# Tuning a nanobody against a cyanobacterial glycosyl transferase

The target is a family 2 glycosyl transferase from Cyanophyceae.

Target sequence: MTSNLPLISVIIPVYNRDRYLAEAIESILAQTYPAIELIVVDDGSSDRTAEVAQSYPVIYHYQTNGGISAARNAGIGLATGEFLAFLDSDDIWVTDKLSKQMAAFESDPNLEAVFGYAQQFYSPELDETFRQRIRCPEQPIAAHISSAMLIKRAAFLRIGVFDPQLKTGIDISWYISAIEHQIQQVTLPDVVYRRRLHEKNSGITERHHANERLHLLKAKLARQRANQSSSIQRF

Starting nanobody, numbered sequentially: EVKLVESGGGLVQPGGSLRLSCAASGSIDSMLRMGWYRQTPGKQRDLVADINIARRTYYGDSVKGRFTISRDNTKNTVYLQMNSLKPEDTAVYYCYGIDSRGRSYWGQGTQVTVSS

Predicted starting complex, target first:
Amino acid sequence: MTSNLPLISVIIPVYNRDRYLAEAIESILAQTYPAIELIVVDDGSSDRTAEVAQSYPVIYHYQTNGGISAARNAGIGLATGEFLAFLDSDDIWVTDKLSKQMAAFESDPNLEAVFGYAQQFYSPELDETFRQRIRCPEQPIAAHISSAMLIKRAAFLRIGVFDPQLKTGIDISWYISAIEHQIQQVTLPDVVYRRRLHEKNSGITERHHANERLHLLKAKLARQRANQSSSIQRF
Amino acid sequence: EVKLVESGGGLVQPGGSLRLSCAASGSIDSMLRMGWYRQTPGKQRDLVADINIARRTYYGDSVKGRFTISRDNTKNTVYLQMNSLKPEDTAVYYCYGIDSRGRSYWGQGTQVTVSS
């Protein structure tokens, strides 16, 4: 394996997810792309998360709980790779995600970010009552979120880091900012990651905040329209 | 309140040198990463160079070999030594940083002008 391949820094933010973290890490270590720096940012866990993370060859960083944005941002601060990628601690990457996305960069040097599709699945421990109440869509969907993204680090930093003051809609807010900064992107038709459904999902918790995410999107688009005359972009 | 305070910009002839510095004031947290972007009017900001707390460095292709970034971790200060300056290096240079709690900061910018 040569050291000429661009290095990808992969950031896993984790908070009290000792149940799922090993599988997330293993899906990164199993990637067909070999040049990976894996950074696990422990956002103040009190379960066995630290023990699980440190049993793997990862860069482990502990911090007092600051939320998923703060954890991701600390990982970005530690990263040394030319490219950044993210995986939530309860999700799984498809084995050829990084290889397929890097191939897209090779064919278009103007690209800054590559996304893909997400497939949801029920976590095996879920009982029938949960499965009857919460649908798991069978069809993959295009995912403009952090777990599906591979991005040049320079482009990410130009757009700006995740907003630590947001409780919900963090990925949507970041993606709107990326559009405002004219990110050069494509979305591959391939499934690149599998999103786990379980009782403690942030997405299930965040359903109560759906109206906040809609308001955020509307506010960001209104700002984009106001900025069409080359307004100052400060970050 | 944390602020990034830049200094060292100015007017210089082609082939000359400048040294930029940027200090994080009011911060008690270590800066995991500090660096510099530059921007010319009508264009997006370009990453010039950055350096993490372990002193691992990155340089943009247009400055590699001419610019050197370094940092003093005890002062949360980053330096950019710019040698062999060219007219295309003319820009506003912005300092940025990410602290140990994942908060990001931008300076207000300092003008560098390379002109005869």
């Amino acid at each position: 394996m040569t050291s000429n391949l661009p290095l990808i820094s992969v950031i896993i933010p984790v908070y009290n997810r000792d149940r799922y973290l090993a599988e997330a890490i293993e899906s990164i270590l199993a990637q067909t792309y070999p040049a990976i720096e894996l950074i696990v940012v422990d956002d103040g866990s009190s379960d066995r998360t630290a023990e699980v993370a440190q049993s793997y060859p990862v860069i482990y960083h502990y911090q007092t709980n600051g939320g998923i944005s703060a954890a991701r941002n600390a990982g970005i601060g530690l990263a040394t790779g030319e490219f950044l990628a993210f995986l939530d601690s309860d999700d799984i990457w498809v084995t050829d995600k990084l290889s397929k996305q890097m191939a897209a960069f090779e064919s278009d040097p103007n690209l800054e970010a590559v996304f893909g599709y997400a497939q949801q699945f029920y976590s095996p421990e879920l009982d029938e009552t949960f499965r009857q109440r919460i649908r798991c869509p069978e069809q993959p969907i295009a995912a403009h979120i952090s777990s599906a993204m591979l991005i040049k680090r320079a482009a990410f930093l130009r757009i700006g880091v995740f907003d630590p003051q947001l409780k919900t809609g963090i990925d949507i807010s970041w993606y709107i900012s990326a559009i405002e900064h004219q990110i050069q992107q494509v979305t591959l038709p391939d499934v690149v990651y599998r999103r786990r459904l379980h009782e403690k999902n942030s997405g299930i918790t965040e359903r109560h905040h759906a109206n906040e995410r809609l308001h955020l999107l509307k506010a960001k688009l209104a700002r984009q329209r106001a900025n069409q005359s080359s307004s100052i972009q400060r970050f | 309140e944390v602020k990034l305070v830049e200094s060292g910009g100015g007017l210089v002839q082609p082939g000359g040198s400048l040294r930029l510095s940027c200090a994080a004031s009011g911060s008690i947290d270590s800066m995991l990463r500090m660096g510099w972007y530059r921007q010319t009017p009508g264009k997006q900001r370009d990453l010039v160079a950055d350096i993490n707390i372990a002193r691992r460095t990155y340089y943009g292709d247009s400055v590699k070999g001419r610019f050197t970034i370094s940092r003093d971790n005890t002062k949360n200060t980053v330096y950019l030594q710019m040698n062999s300056l060219k007219p295309e290096d003319t820009a506003v240079y912005y300092c940025y940083g990410i602290d140990s709690r994942g908060r990001s900061y931008w300076g207000q910018g300092t003008q560098v002008t390379v002109s005869s």

All structures and binding outcomes here are computed predictions, untested by experiment.

## 1. Mutant I98M

The binder's I98, in CDR3, rests against target G77. Replacing it with methionine is predicted to be strongly deleterious. No reliable binding pose emerges, but this lone replacement suggests that the site prefers a compact, branched side chain to a longer, flexible one. The starting design stays the template.

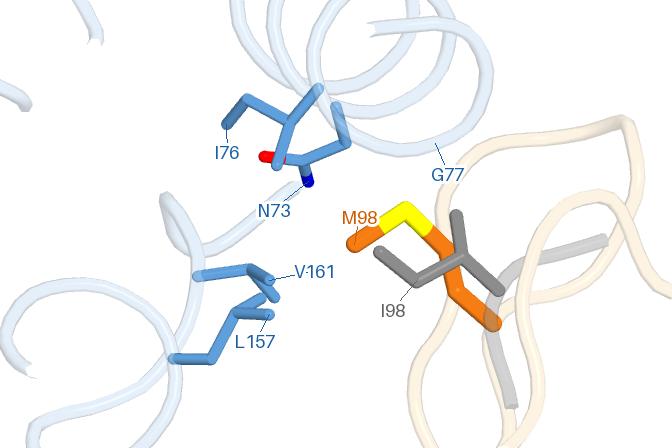
I98M near target N73, I76, G77 and V161, with the old side chain gray, the new one orange and target residues blue. Each close-up shows one of several predicted models, with close polar atoms joined by dashes; the text goes by what most predictions agree on, which may be fewer bonds.

## 2. Mutant Y96F/I98S/G102Y

In CDR3, Y96 grazes target L157, I98 meets target G77, and the G102 backbone hydrogen-bonds to target N73. The mutant comes out far behind in the prediction and is dropped. It cannot be placed confidently; serine may give up nonpolar packing, or tyrosine may crowd the loop.

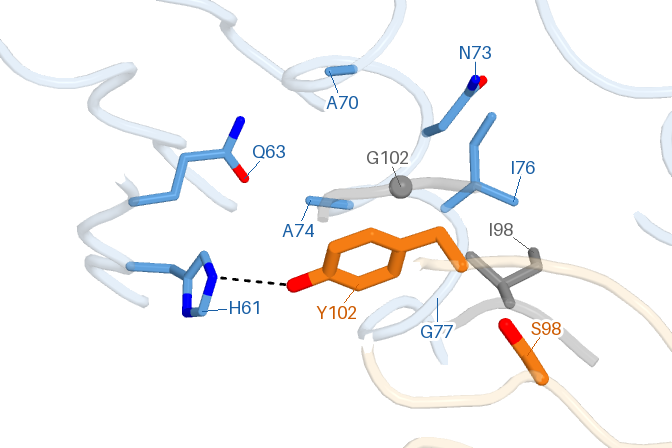
G102Y and I98S beside target A70, N73, A74 and G77.

## 3. Mutant N52Q/S100Y/G102E

N52 in CDR2 hydrogen-bonds to the backbone of target L78. In CDR3, S100 skims target H61, Q63 and A74, while G102 bonds to target N73. The predicted effect is strongly negative, so the template stands. With no dependable pose, disruption of these hydrogen bonds is only a guess.

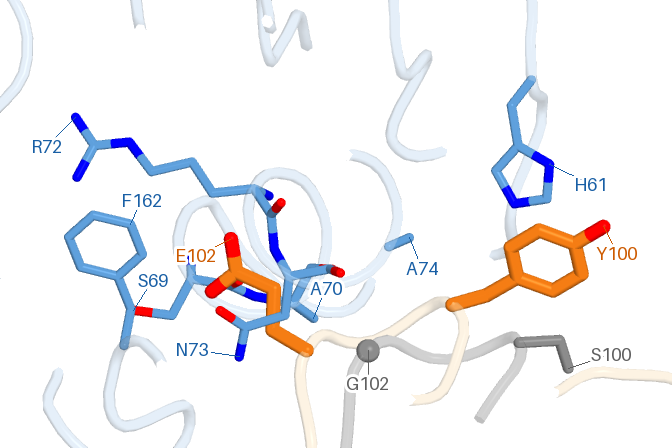
S100Y and G102E, overlaid on the template's pose, near target H61, A70, N73 and A74.

## 4. Mutant N52M/R101K

The binder's N52 bonds to the target L78 backbone, and R101 in CDR3 brushes target A70. This pair is predicted to weaken binding greatly and is discarded. The complex is uncertain, but methionine lacks asparagine's hydrogen-bonding amide, making it the likelier cause.

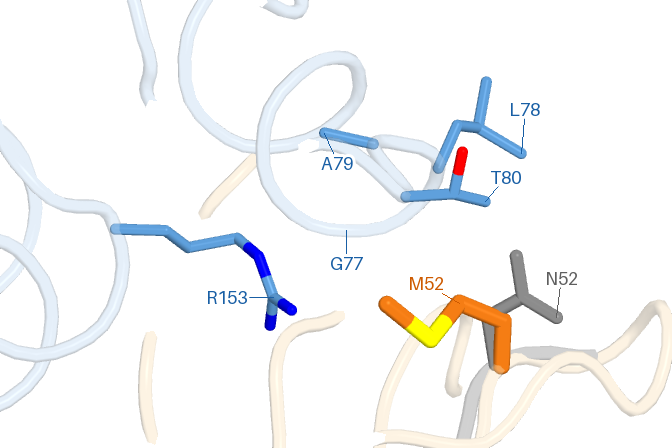
N52M, overlaid on the template's pose, near target G77, L78, A79 and T80.

## 5. Mutant R33M

R33 in CDR1 lies against target G77 and hydrogen-bonds to the backbone of G77 and A79, close to the target's R153. Methionine is predicted to be strongly beneficial, and this mutant becomes the template.

M33 keeps the G77 packing without the hydrogen bonds. Removing a positive charge beside the positive R153 probably gains more than those bonds contribute.

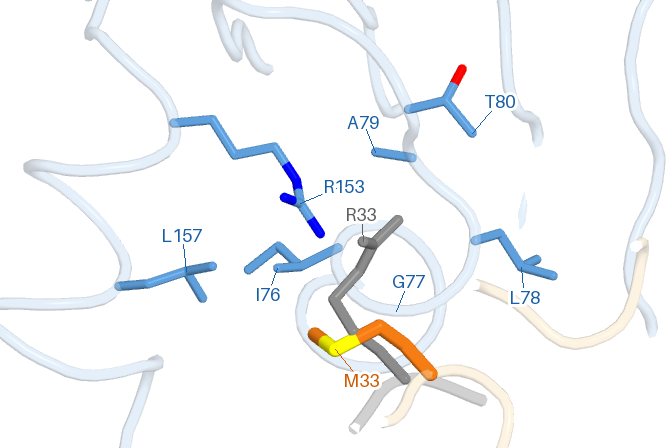
R33M among target G77, A79, R153 and L157.

## 6. Mutant I53L/Y58F/Y96S

In CDR2, I53 and Y58 lightly touch target L78 and R153, respectively, while CDR3's Y96 now packs against target L157. The predicted effect is negative, leaving the template unchanged. F58 settles against target E82 and R153, but L53 and S96 make no lasting contact. Losing the aromatic cover over L157 plausibly outweighs any gain.

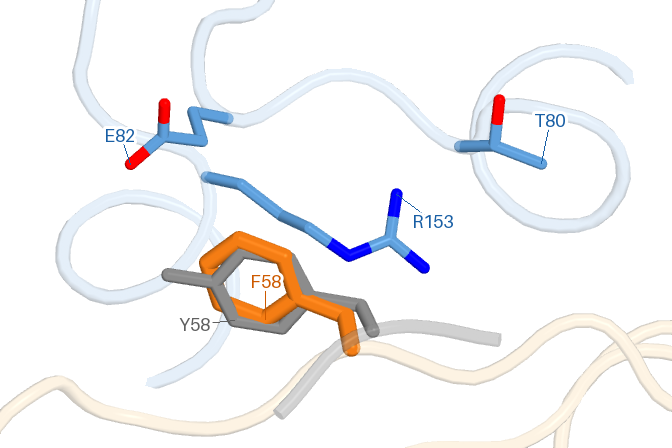
Y58F beside target T80, E82 and R153.

## 7. Mutant I98N/R101K

The template's I98 contacts target I76 and G77, and its R101 just reaches target A70. The prediction puts this mutant far behind, and it is set aside. No convincing pose forms, perhaps because a polar amide suits this nonpolar contact poorly. R101K also appears in mutant 4, however, so it may contribute.

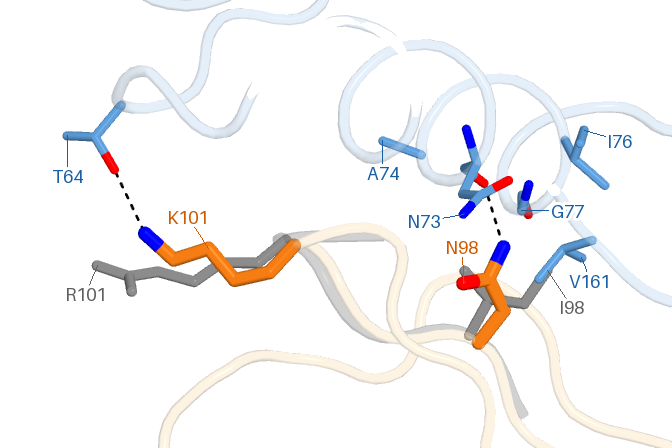
I98N and R101K near target T64, N73, I76 and G77.

## 8. Mutant M33R/R55G/R101S

Binder M33 sits on target G77, R55 in CDR2 has no stable partner, and R101 grazes target A70. Together the replacements are predicted to weaken binding sharply, so M33 stays.

The restored arginine bonds to the target A79 backbone but again approaches target R153. G55 remains unengaged, and S101 only skims target Q63 and A70. Renewed charge repulsion is the likely explanation, consistent with mutant 5.

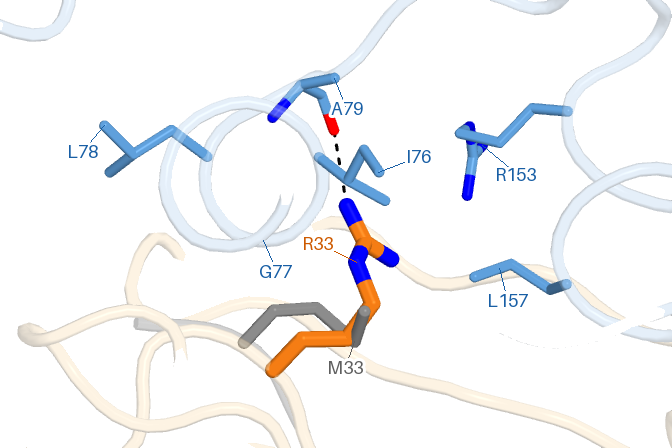
M33R near target G77, A79 and R153.

## 9. Mutant D50H/I98L

D50 in CDR2 forms a salt bridge with target R153, and binder I98 leans on target I76 and G77. The pair is predicted to be highly deleterious and is not kept. There is no trustworthy pose to inspect. Histidine removes the negative charge and leucine shifts the branch point, and either could matter.

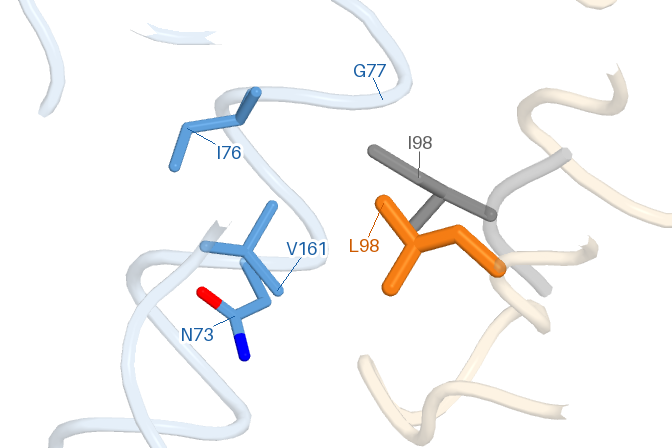
I98L beside target N73, I76, G77 and V161.

## 10. Mutant A54Y/Y58I

Within CDR2, A54 has no persistent contact and Y58 only brushes target R153. This mutant comes out ahead in the prediction and becomes the template. Y54 now reaches target L78, while I58 packs against target T80 and R153. Broader nonpolar contact probably helps, though the two contributions cannot be separated.

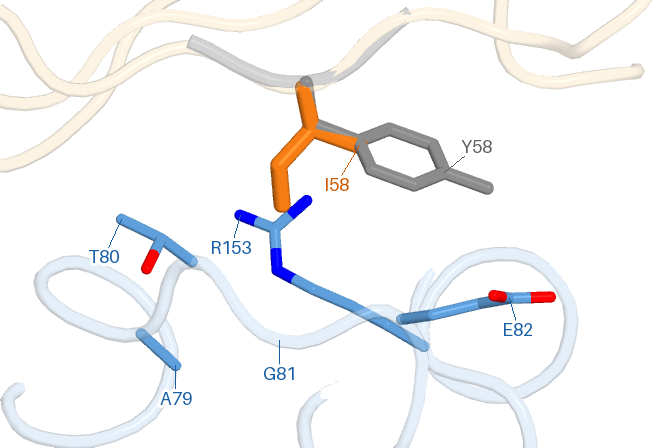
Y58I near target T80, E82 and R153.

## 11. Mutant M33L/R56S/R101G

Binder M33 contacts target G77, and binder R101 skims target A70. R56 in CDR2 lies on target T80 and forms a salt bridge with target E37. The combination is predicted to weaken binding, so the template holds. The G77, T80 and faint A70 contacts survive, leaving the lost salt bridge as the most plausible cost.

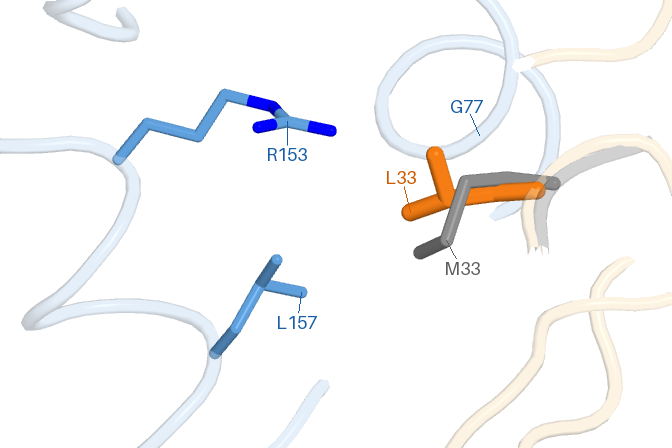
M33L beside target G77, R153 and L157.

## 12. Mutant D29F/M33L/S104G

In CDR1, D29 has no steady partner and M33 meets target G77; in CDR3, S104 rests on target V161. The predicted effect is positive, and all three replacements enter the template.

L33 packs against target L157 as well as G77, F29 stays unengaged, and G104 only grazes V161. Binder I98 trades target G77 for N73 and V161, and framework Y37 gains packing against target R158. This repacking may explain the gain, but M33L also appears in mutant 11 and cannot take sole credit.

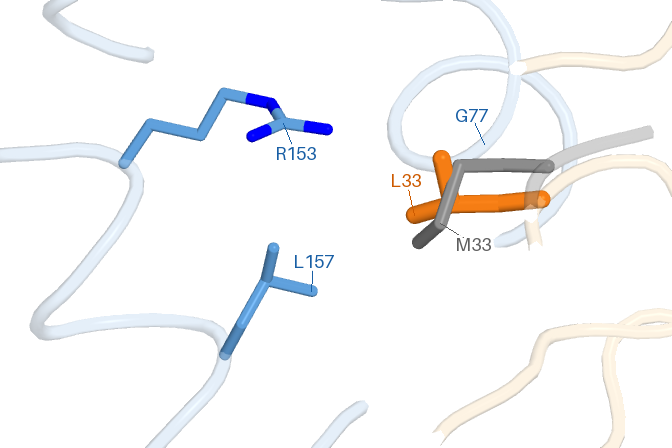
M33L with target G77, R153 and L157.

## 13. Mutant L33I/N52Y/S100K

The binder's L33 spans target G77 and L157, its N52 bonds to the target L78 backbone, and its S100 brushes target Q63. These replacements are predicted to be severely deleterious and are dropped. Without a credible pose the cause is unclear, although bulky tyrosine is unlikely to reproduce asparagine's hydrogen bond.

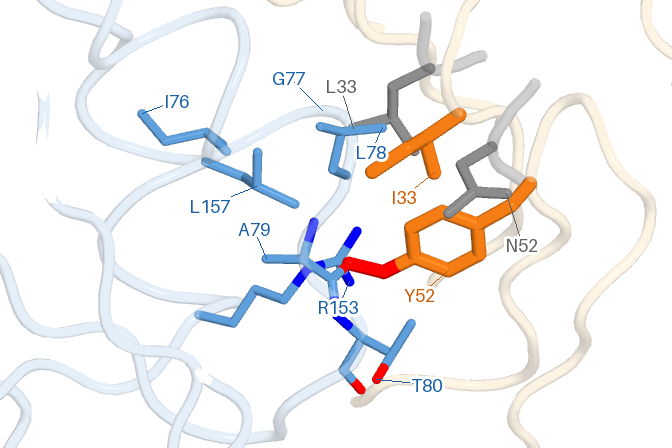
N52Y and L33I near target G77, L78, R153 and L157.

## 14. Mutant Y96R/G102S/G104S

In CDR3, Y96 covers target L157, G102 bonds to target N73, and G104 lightly touches target V161. The mutant falls far behind the template in the prediction. Its placement is unresolved; arginine may suit L157 poorly, or the serines may restrict the loop's backbone.

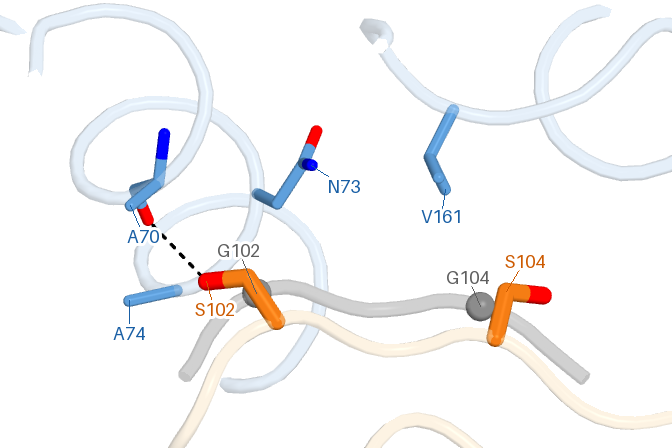
G102S and G104S near target A70, N73, A74 and V161.

## What the predictions favor

The best design is mutant 12, carrying D29F/R33L/A54Y/Y58I/S104G relative to the start. It comes out far ahead of the starting nanobody, with a confidently modelled interface.

Final sequence: EVKLVESGGGLVQPGGSLRLSCAASGSIFSMLLMGWYRQTPGKQRDLVADINIYRRTIYGDSVKGRFTISRDNTKNTVYLQMNSLKPEDTAVYYCYGIDSRGRGYWGQGTQVTVSS

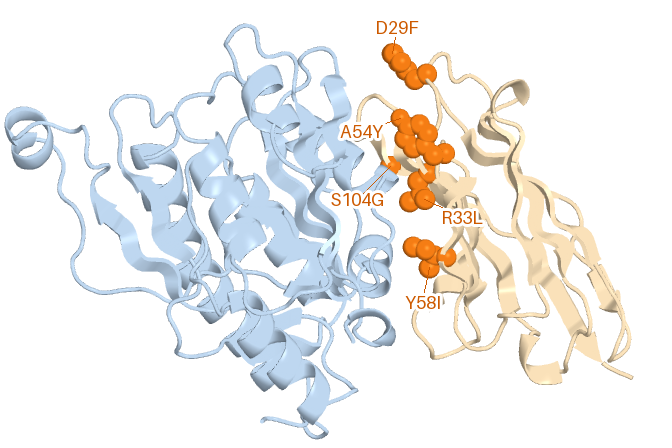
The final complex, with the target pale blue, the binder pale orange and side chains that differ from the start as orange spheres.

Near target R153, the predictions favor acidic D50 and an uncharged methionine or leucine at binder position 33. They also favor nonpolar packing: binder Y54 on target L78, I58 on target T80 and R153, Y96 on target L157, and I98 against target N73, I76 and V161. Binder N52 and G102 supply hydrogen bonds, suggesting a short amide at 52 and glycine at 102. Framework Y37, Q44 and L47 also engage the target but remain unvaried.

The clearest things to avoid are arginine at 33 and methionine at 98, each compared in isolation. Every mutant that replaces binder D50, N52, Y96, I98 or G102 is predicted to weaken binding, so these are best preserved, although most of that evidence comes from combined replacements.